Scientist: The binder covers a surface of a Lysobacter DUF2262 domain-containing protein, where an acidic loop adjoins hydrophobic strands and the C-terminus.

The target is: MFDGIKRFLFGDKRQITDVVQSDLLGKLTFDDDVEAWESVARIGGEKIKFHIAGDWGKEQVVIGPSPRLIGEAEQLAAHFEEFSGAVREFIEAQMDQTPSLDEWREELRRLKIAQICFFWAERPNDGEIVFSGGAAGRIWACAIKNGKPAPTLSFSS

The starting antibody Fv is: VH: EVQLVESGGGLVQPGGSLRLSCAASGFTLILRSDHWVRQAPGKGLEWVASIKALTGTTYYADSVKGRFTISADTSKNTAYLQMNSLRAEDTAVYYCARTDYFGDRRYQFQYWGQGTLVTVSS VL: DIQMTQSPSSLSASVGDRVTITCRASQSDSDKLAWYQQKPGKAPKLLIYSATTLQSGVPSRFSGSRSGTDFTLTISSLQPEDFATYYCQQYYGNLYTFGQGTKVEIK

Co-folded model of the target and the binder:
Amino acid sequence: MFDGIKRFLFGDKRQITDVVQSDLLGKLTFDDDVEAWESVARIGGEKIKFHIAGDWGKEQVVIGPSPRLIGEAEQLAAHFEEFSGAVREFIEAQMDQTPSLDEWREELRRLKIAQICFFWAERPNDGEIVFSGGAAGRIWACAIKNGKPAPTLSFSS
Amino acid sequence: EVQLVESGGGLVQPGGSLRLSCAASGFTLILRSDHWVRQAPGKGLEWVASIKALTGTTYYADSVKGRFTISADTSKNTAYLQMNSLRAEDTAVYYCARTDYFGDRRYQFQYWGQGTLVTVSS
Amino acid sequence: DIQMTQSPSSLSASVGDRVTITCRASQSDSDKLAWYQQKPGKAPKLLIYSATTLQSGVPSRFSGSRSGTDFTLTISSLQPEDFATYYCQQYYGNLYTFGQGTKVEIK
């Protein structure tokens, strides 16, 4: 893996590795505003954005994206068809068991995985899925728990 | 739905301290940044402080550096503003606000509370 | 160090008028500028972000534009509910700066 350029965080004394390469996730570049590493990869014909956090709770001179979180995201990418299928089944189950989602059934069936986030190095199988396909400024999301979509699908706008 | 509620405002003497709280509910995205913005009576808006949830990095307006401390407890979905060494010019309505953590939505305040009044008077 | 100069400080207008409010940034080369509406006793409400993008739920009579460091909020046909104070706000380097505000009053 290529070592990136080191620099200080704006307004912070900690240094970060700005860029890290991943074979499956592509080029992970630190986003100063999010304070996490972002990549965009094409997986299974889909364009997927990844956000990978550092292990911010550790005392380190230079912080890169967590190797445990990269590993989890790479496993997800390598098995993306299975993951995508599980997400589609989750969305259908949410529609069936959540009456307040009835009014968005057509929108929910059009949702696609757009972004996958792993934020906690100590819980590397937990994360967040953000979907594209929402209208009127709705951003649909659900958690990942133990590598699987979590029990609640909801939006913010 | 989405709601931010401030508390902890009141009347305090110069040199005193107050701790403001901002309780959040109804948010679906796990990660975002917390902010405080104040407005003195009859005056405009002034950004006060921000905290990034992932890194804990804090940012302050020059007018409050060294006197105010922003913090957050993600387990309680609550942000705080500890205000010390209060001065008359700190008299204002204090709003908490939130930004989303991604995209072009992280550069402005989409979500606001109702505000809590802090009066610093002898 | 960013300074925002918002003009005018106040204006009087009638229902149906076109209203234009301007913010000038002292040292900005980005479109990370937002517009807010605030009514007395209420929190500000986001109208426009990224200089030109209309926030969800905001009427299409509101629009934003940019020319260099000059940013403009336009209300194409003022309505009774639009009498309020308007603020611009810029983001730079994890810091936020508001303009001083423009009070729009009924003529």

Colleague: All structures and binding effects here are predictions, not measurements. Numbering runs sequentially along each chain. Binder residues are marked heavy or light, and the rest are the target's. Each mutant is compared with the parent, the best design so far.

Scientist: Take glutamine in place of heavy Thr28, which grazes Glu128 and Ser154, and aspartate in place of light Gly93, which grazes Phe10. Which binds more strongly, mutant or parent?

Colleague: They are predicted to be about equivalent, so the parent stays. The glutamine hydrogen-bonds to Thr152, but heavy Tyr59 loses its bond to Phe10's backbone, perhaps offsetting that.

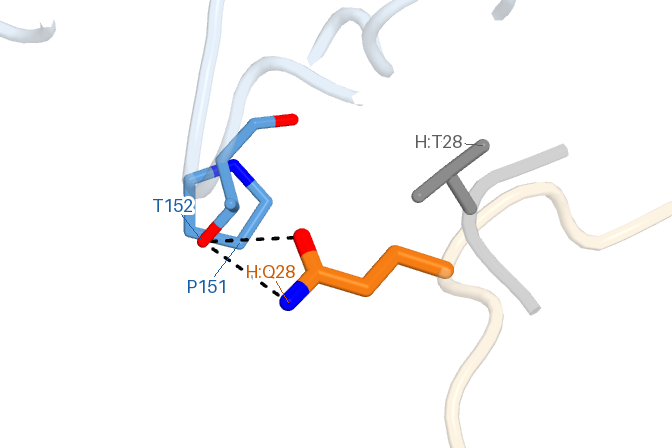
Glutamine in place of heavy Thr28, with Pro151 and Thr152; close-ups show old side chains gray, new ones orange and target residues blue. Here and below, any dashes link polar atoms that lie close in one sampled model; some don't hold up in repeat predictions, and the text doesn't count them.

Scientist: Heavy Ile30 rests on Trp120 and Glu128, and heavy Gln110 bonds to Ser157's backbone. True or false: arginine and aspartate in their respective places cost binding.

Colleague: False; predicted binding improves, and this becomes the parent. The pose shifts and the arginine forms a salt bridge with Glu128. The aspartate has no steady contact, so charge pairing is the likelier explanation.

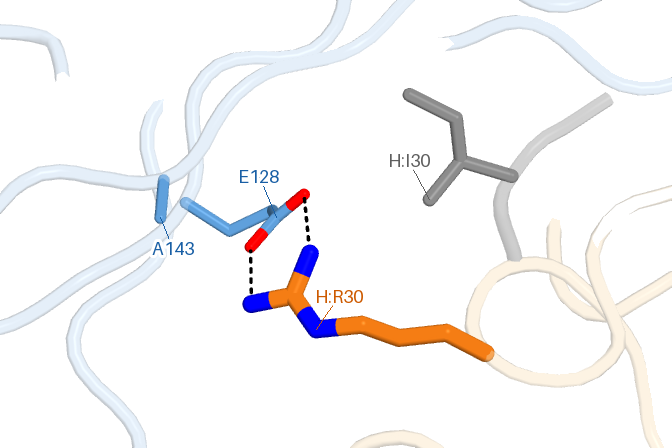
Arginine in place of heavy Ile30, with Glu128 and Ala143.

Scientist: Heavy Leu54 lies against Phe119, Trp120 and Glu128, and heavy Tyr107 hydrogen-bonds to Asp33. Do arginine and asparagine in their respective places weaken binding?

Colleague: Yes, greatly, in the prediction. No reliable pose emerges, so contacts cannot explain it.

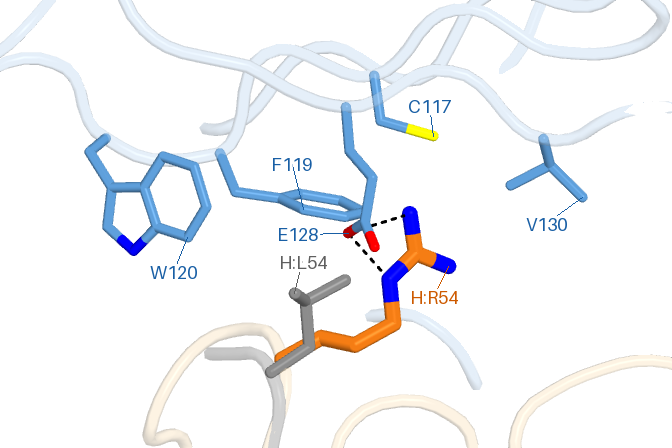
Arginine in place of heavy Leu54, with Phe119, Trp120 and Glu128.

Scientist: Rank this against the parent: histidine in place of heavy Arg32, which bonds to Ser156 and Ser157, arginine in place of heavy Thr57, which grazes Glu35, and phenylalanine in place of heavy Asp100, which grazes Ile139.

Colleague: The mutant is predicted far stronger and becomes the parent. The histidine packs and bonds at Ser156, the arginine pairs with Glu35, and the phenylalanine covers Ile139, Ser156 and Ser157. An added salt bridge and a ring replacing a charge beside hydrophobic surface plausibly both help.

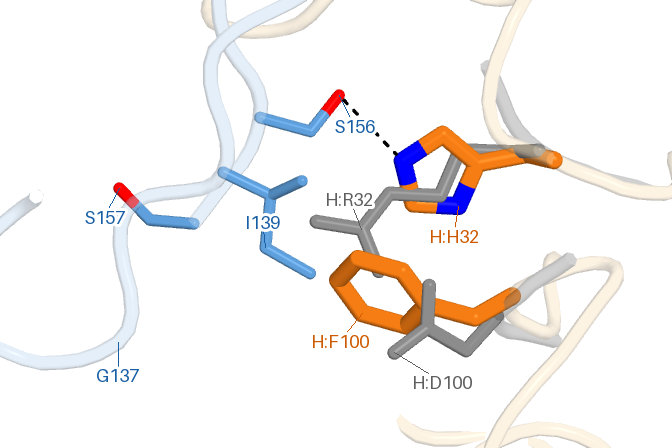
Histidine in place of heavy Arg32 and phenylalanine in place of heavy Asp100, with Ile139, Ser156 and Ser157.

Scientist: True or false: isoleucine in place of heavy Arg30 and threonine in place of heavy Arg57, the partners of Glu128 and Glu35, cost binding.

Colleague: True, the predicted loss is large. Both restored residues only brush their glutamates, suggesting that at least one salt bridge matters.

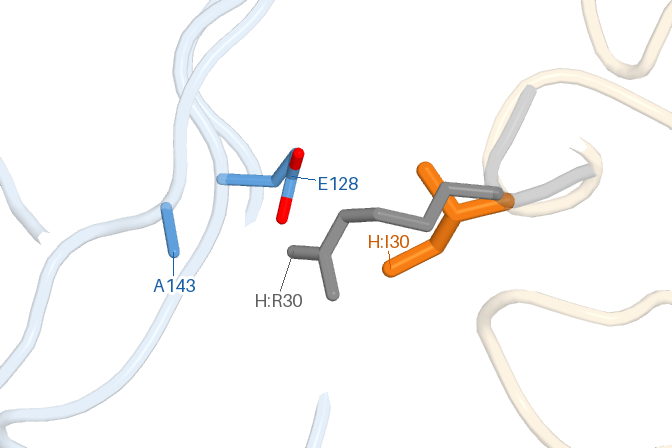
Isoleucine in place of heavy Arg30, with Glu128 and Ala143.

Scientist: Is binding weaker with lysine in place of heavy Arg30, Glu128's partner, and isoleucine in place of heavy Arg105, which bonds to Gly137's backbone?

Colleague: No, it is computed to be about unchanged, and the parent stays. Lysine keeps the salt bridge, so either positive residue seems to serve. The isoleucine makes no lasting contact, suggesting the Gly137 bond is dispensable.

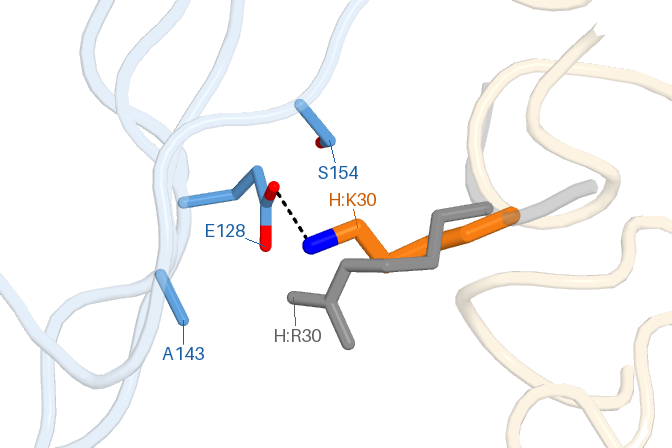
Lysine in place of heavy Arg30, with Glu128 and Ser154.

Scientist: Heavy Thr28 now touches Ser154 and bonds through its backbone to Ser156. How does tyrosine in its place rank, with serine in place of heavy Arg105, Gly137's partner?

Colleague: The parent is predicted stronger. The tyrosine keeps Ser154 but loses the backbone bond, and the serine finds no partner. Heavy Phe27 also leaves Ser156, so the hold on the terminal strand may loosen.

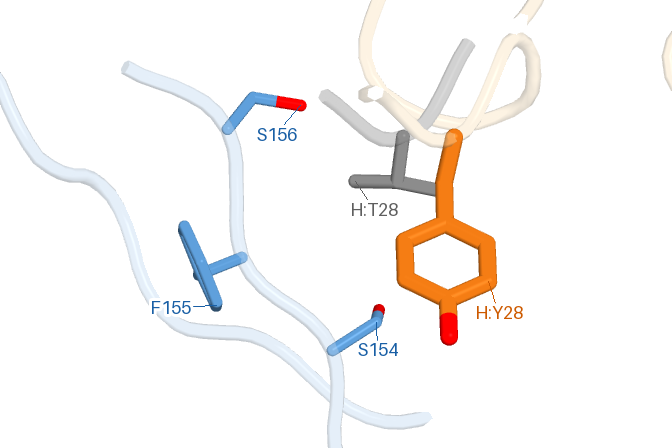
Tyrosine in place of heavy Thr28, with Ser154, Phe155 and Ser156.

Scientist: Heavy His32 packs and bonds at Ser156, and heavy Thr55 touches Phe119. True or false: asparagine and alanine in their respective places cost binding.

Colleague: True, modelled binding falls. The alanine still reaches Phe119, while the asparagine keeps the hydrogen bond without the packing. Heavy Phe102 also leaves Val130, so the cause is uncertain.

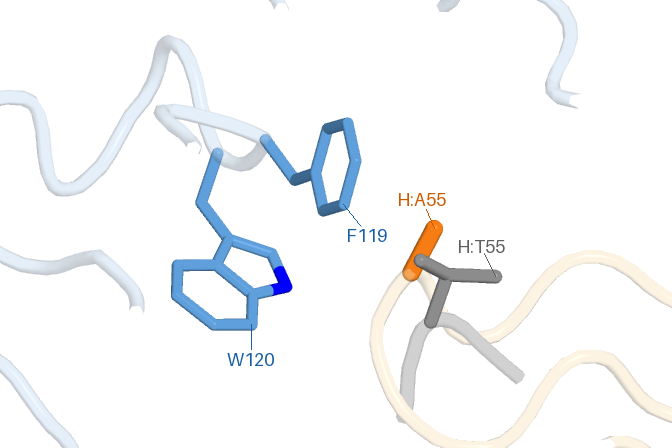
Alanine in place of heavy Thr55, with Phe119 and Trp120.

Scientist: Heavy Leu31 sits against Ile139, Ala141 and Ser156, and heavy Tyr101 against Phe119. Do glutamate and phenylalanine in their respective places weaken binding?

Colleague: Yes, sharply, by prediction. The phenylalanine touches Phe119 and Trp120, but the pose shifts, the glutamate pairs with Arg123, and heavy Arg30 loses Glu128. The leucine's hydrophobic seat probably rejects a charge.

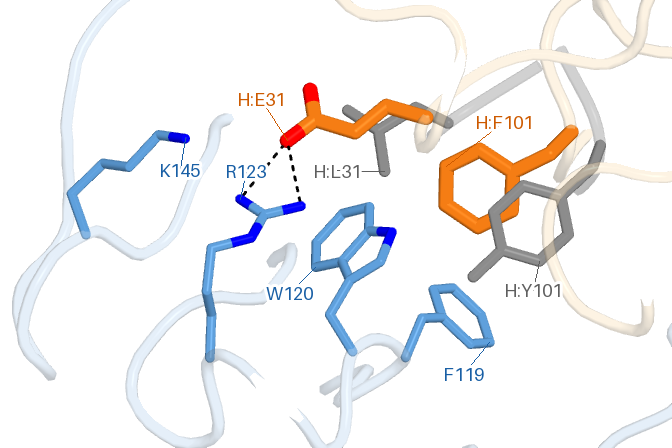
Glutamate in place of heavy Leu31 and phenylalanine in place of heavy Tyr101, with Phe119, Trp120 and Arg123.

Scientist: Rank tyrosine in place of both heavy His32, on Ser156, and heavy Phe102, on Val130, plus phenylalanine in place of heavy Tyr107, which bonds to Asp33.

Colleague: The parent is predicted far stronger. Heavy Tyr32 keeps Ser156, but heavy Tyr102 only skims Val34, His51 and Gln115, and heavy Phe107 lacks the hydroxyl for Asp33. Gaining a hydroxyl at a hydrophobic spot and losing one at an acidic spot could both hurt.

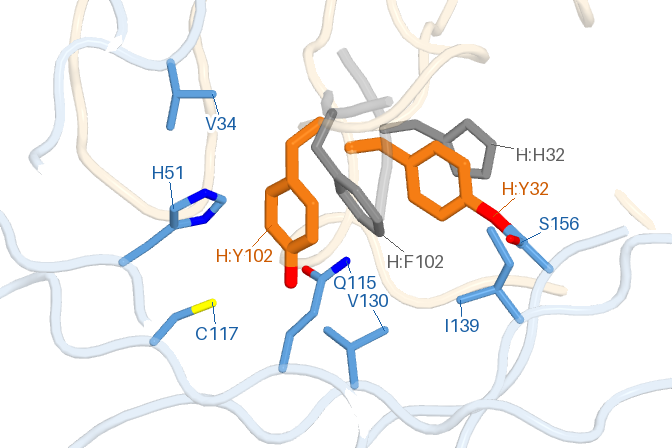
Tyrosine in place of heavy Phe102 and heavy His32, with Val34, Val130 and Ser156.

Scientist: Take isoleucine in place of heavy Thr28, on Ser154 and Ser156, glutamate in place of heavy Leu54, on Phe119, Trp120 and Glu128, and proline in place of heavy Thr55, on Phe119. True or false: binding suffers.

Colleague: True, with a large computed loss. The isoleucine preserves its contacts and the glutamate bonds to Trp120, but neither glutamate nor proline packs against Phe119. Uncovering that ring and bringing an acid near Glu128 may be responsible.

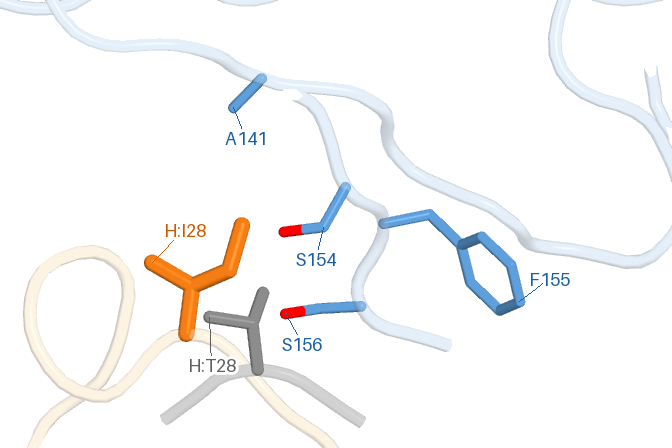
Isoleucine in place of heavy Thr28, with Ser154, Phe155 and Ser156.

Scientist: Is binding weaker with isoleucine in place of heavy Thr28, on Ser154 and Ser156, glycine in place of heavy Arg30, Glu128's partner, and asparagine in place of heavy Lys52, on Asp33 and Val34?

Colleague: Yes, it is predicted weaker. The pose shifts, and the asparagine bonds to Glu35 and Val34's backbone, while isoleucine and glycine make only glancing contact. The missing salt bridge probably contributes.

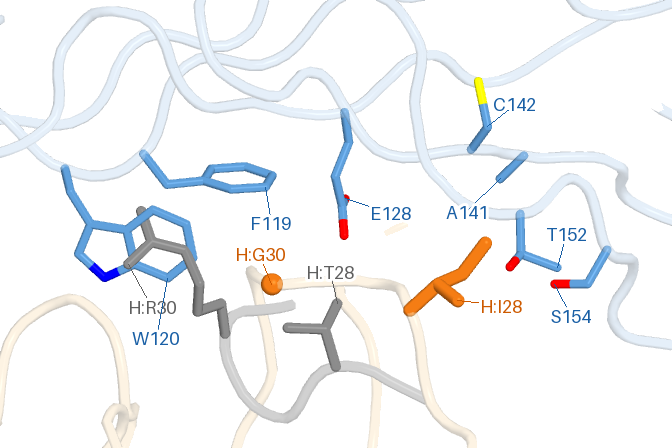
Isoleucine in place of heavy Thr28 and glycine in place of heavy Arg30, with Glu128 and Ser154.

Scientist: Rank leucine in place of heavy Phe27, which lies on Ser156, with alanine in place of heavy Arg105, Gly137's partner.

Colleague: The parent is predicted to bind much more strongly. The leucine meets Phe155 instead, the alanine has no steady contact, and heavy Leu31 leaves Ile139 and Ala141. The ring may help position heavy CDR-H1.

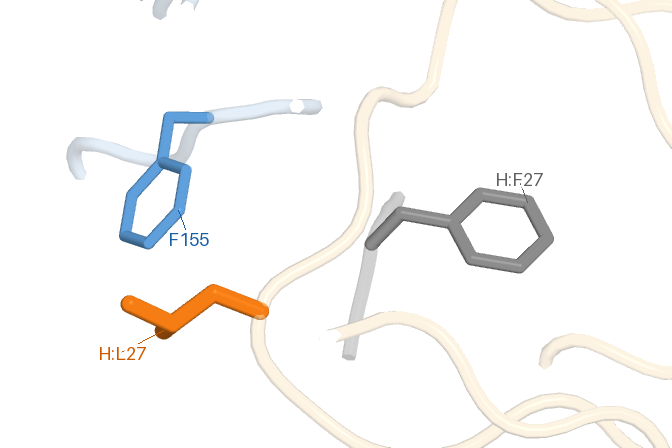
Leucine in place of heavy Phe27, with Phe155.

Scientist: Heavy Thr55 and heavy Tyr101 both touch Phe119. True or false: alanine and lysine in their respective places cost binding.

Colleague: True, predicted binding drops steeply. The pose shifts, the alanine moves to Glu35 and Trp56, and the lysine only grazes Val34 and Phe119. A charged side chain is probably a poor substitute for a ring there.

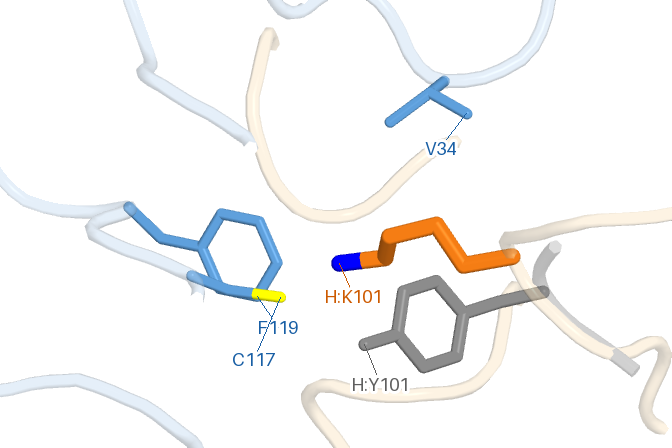
Lysine in place of heavy Tyr101, with Val34, Cys117 and Phe119.

Scientist: Is binding weaker with glutamine in place of heavy Thr28, on Ser154 and Ser156, and glycine in place of light Asn94, which bonds to the backbone of Asp32 and Asp33?

Colleague: Yes, in the prediction. The glutamine only brushes the serines, and glycine has no side chain to hold the acidic loop. Glutamine appeared tolerated earlier, but in a different pose, so either swap could be responsible.

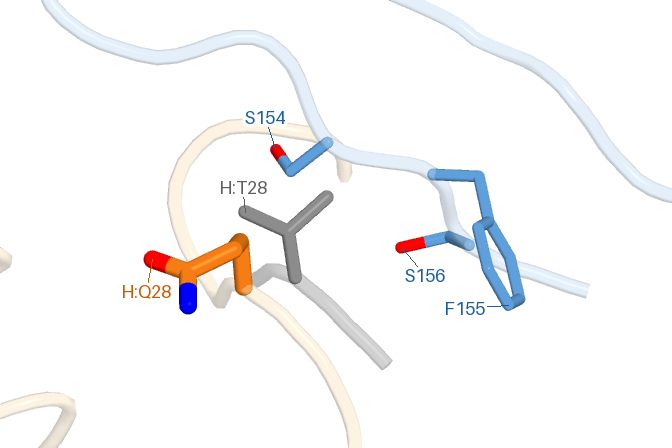
Glutamine in place of heavy Thr28, with Ser154 and Ser156.

Scientist: Rank asparagine in place of heavy Leu31, on Ile139, Ala141 and Ser156, arginine in place of heavy Leu54, on Phe119, Trp120 and Glu128, and lysine in place of heavy Tyr59, which bonds to Glu35.

Colleague: The parent is predicted far stronger. The mutant's pose is too uncertain to interpret, though making both leucines polar plausibly sacrifices hydrophobic packing.

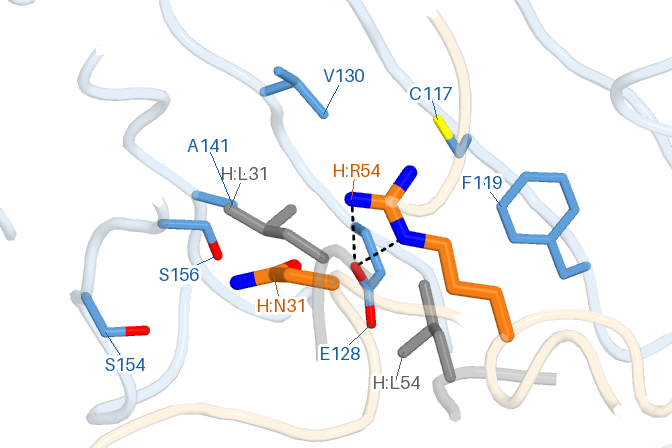
Arginine in place of heavy Leu54 and asparagine in place of heavy Leu31, with Phe119, Glu128 and Ala141.

Scientist: Heavy Phe102 rests on Val130, and heavy Gly103 has no steady contact. True or false: leucine and glutamate in their respective places cost binding.

Colleague: False; the mutant is predicted stronger and becomes the parent. The leucine packs against Val34, and the glutamate against Ile139, presumably through its carbon stem. Heavy CDR-H3 may fit more snugly, though neither swap is isolated.

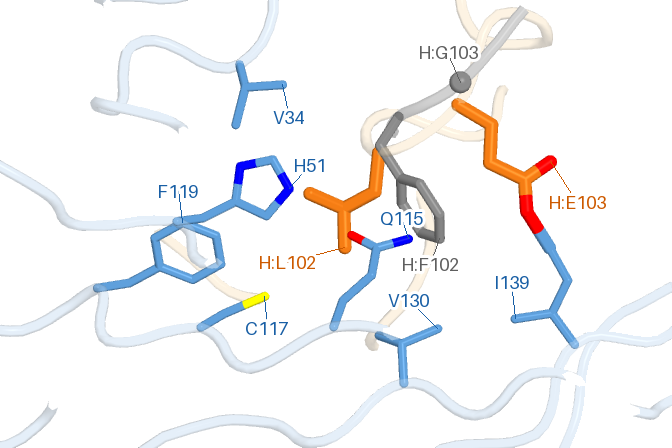
Leucine in place of heavy Phe102 and glutamate in place of heavy Gly103, with Val34, Val130 and Ile139.

Scientist: Which design is best overall?

Colleague: That one, predicted to bind far better than the start, with a confidently modelled interface. It carries heavy Arg30, His32, Arg57, Phe100, Leu102, Glu103 and Asp110.

Its sequence is: VH: EVQLVESGGGLVQPGGSLRLSCAASGFTLRLHSDHWVRQAPGKGLEWVASIKALTGRTYYADSVKGRFTISADTSKNTAYLQMNSLRAEDTAVYYCARTFYLEDRRYQFDYWGQGTLVTVSS VL: DIQMTQSPSSLSASVGDRVTITCRASQSDSDKLAWYQQKPGKAPKLLIYSATTLQSGVPSRFSGSRSGTDFTLTISSLQPEDFATYYCQQYYGNLYTFGQGTKVEIK

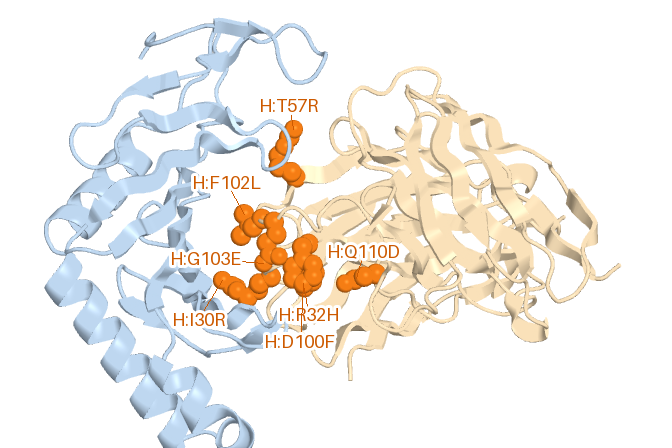
The whole final complex, target pale blue and binder pale orange, with side chains that differ from the start as orange spheres.

Scientist: What does this target want from a binder?

Colleague: The predictions favor positive charges facing its acids: arginine or lysine at heavy 30 for Glu128, and arginine at heavy 57 for Glu35. Heavy Arg106 and light Asn94 hold the loop around Asp33. They also favor hydrophobic side chains at heavy 31, 54, 100 and 102, covering Ala141, Phe119, Ile139 and Val34, with heavy Phe27, Thr28 and His32 along the terminal strand.

Since the swaps come in groups, each preference is an inference. The predictions argue against charged or polar replacements for heavy Leu31 and Leu54, lysine at heavy 101, and removing the salt bridges or loosening the hold on Ser156.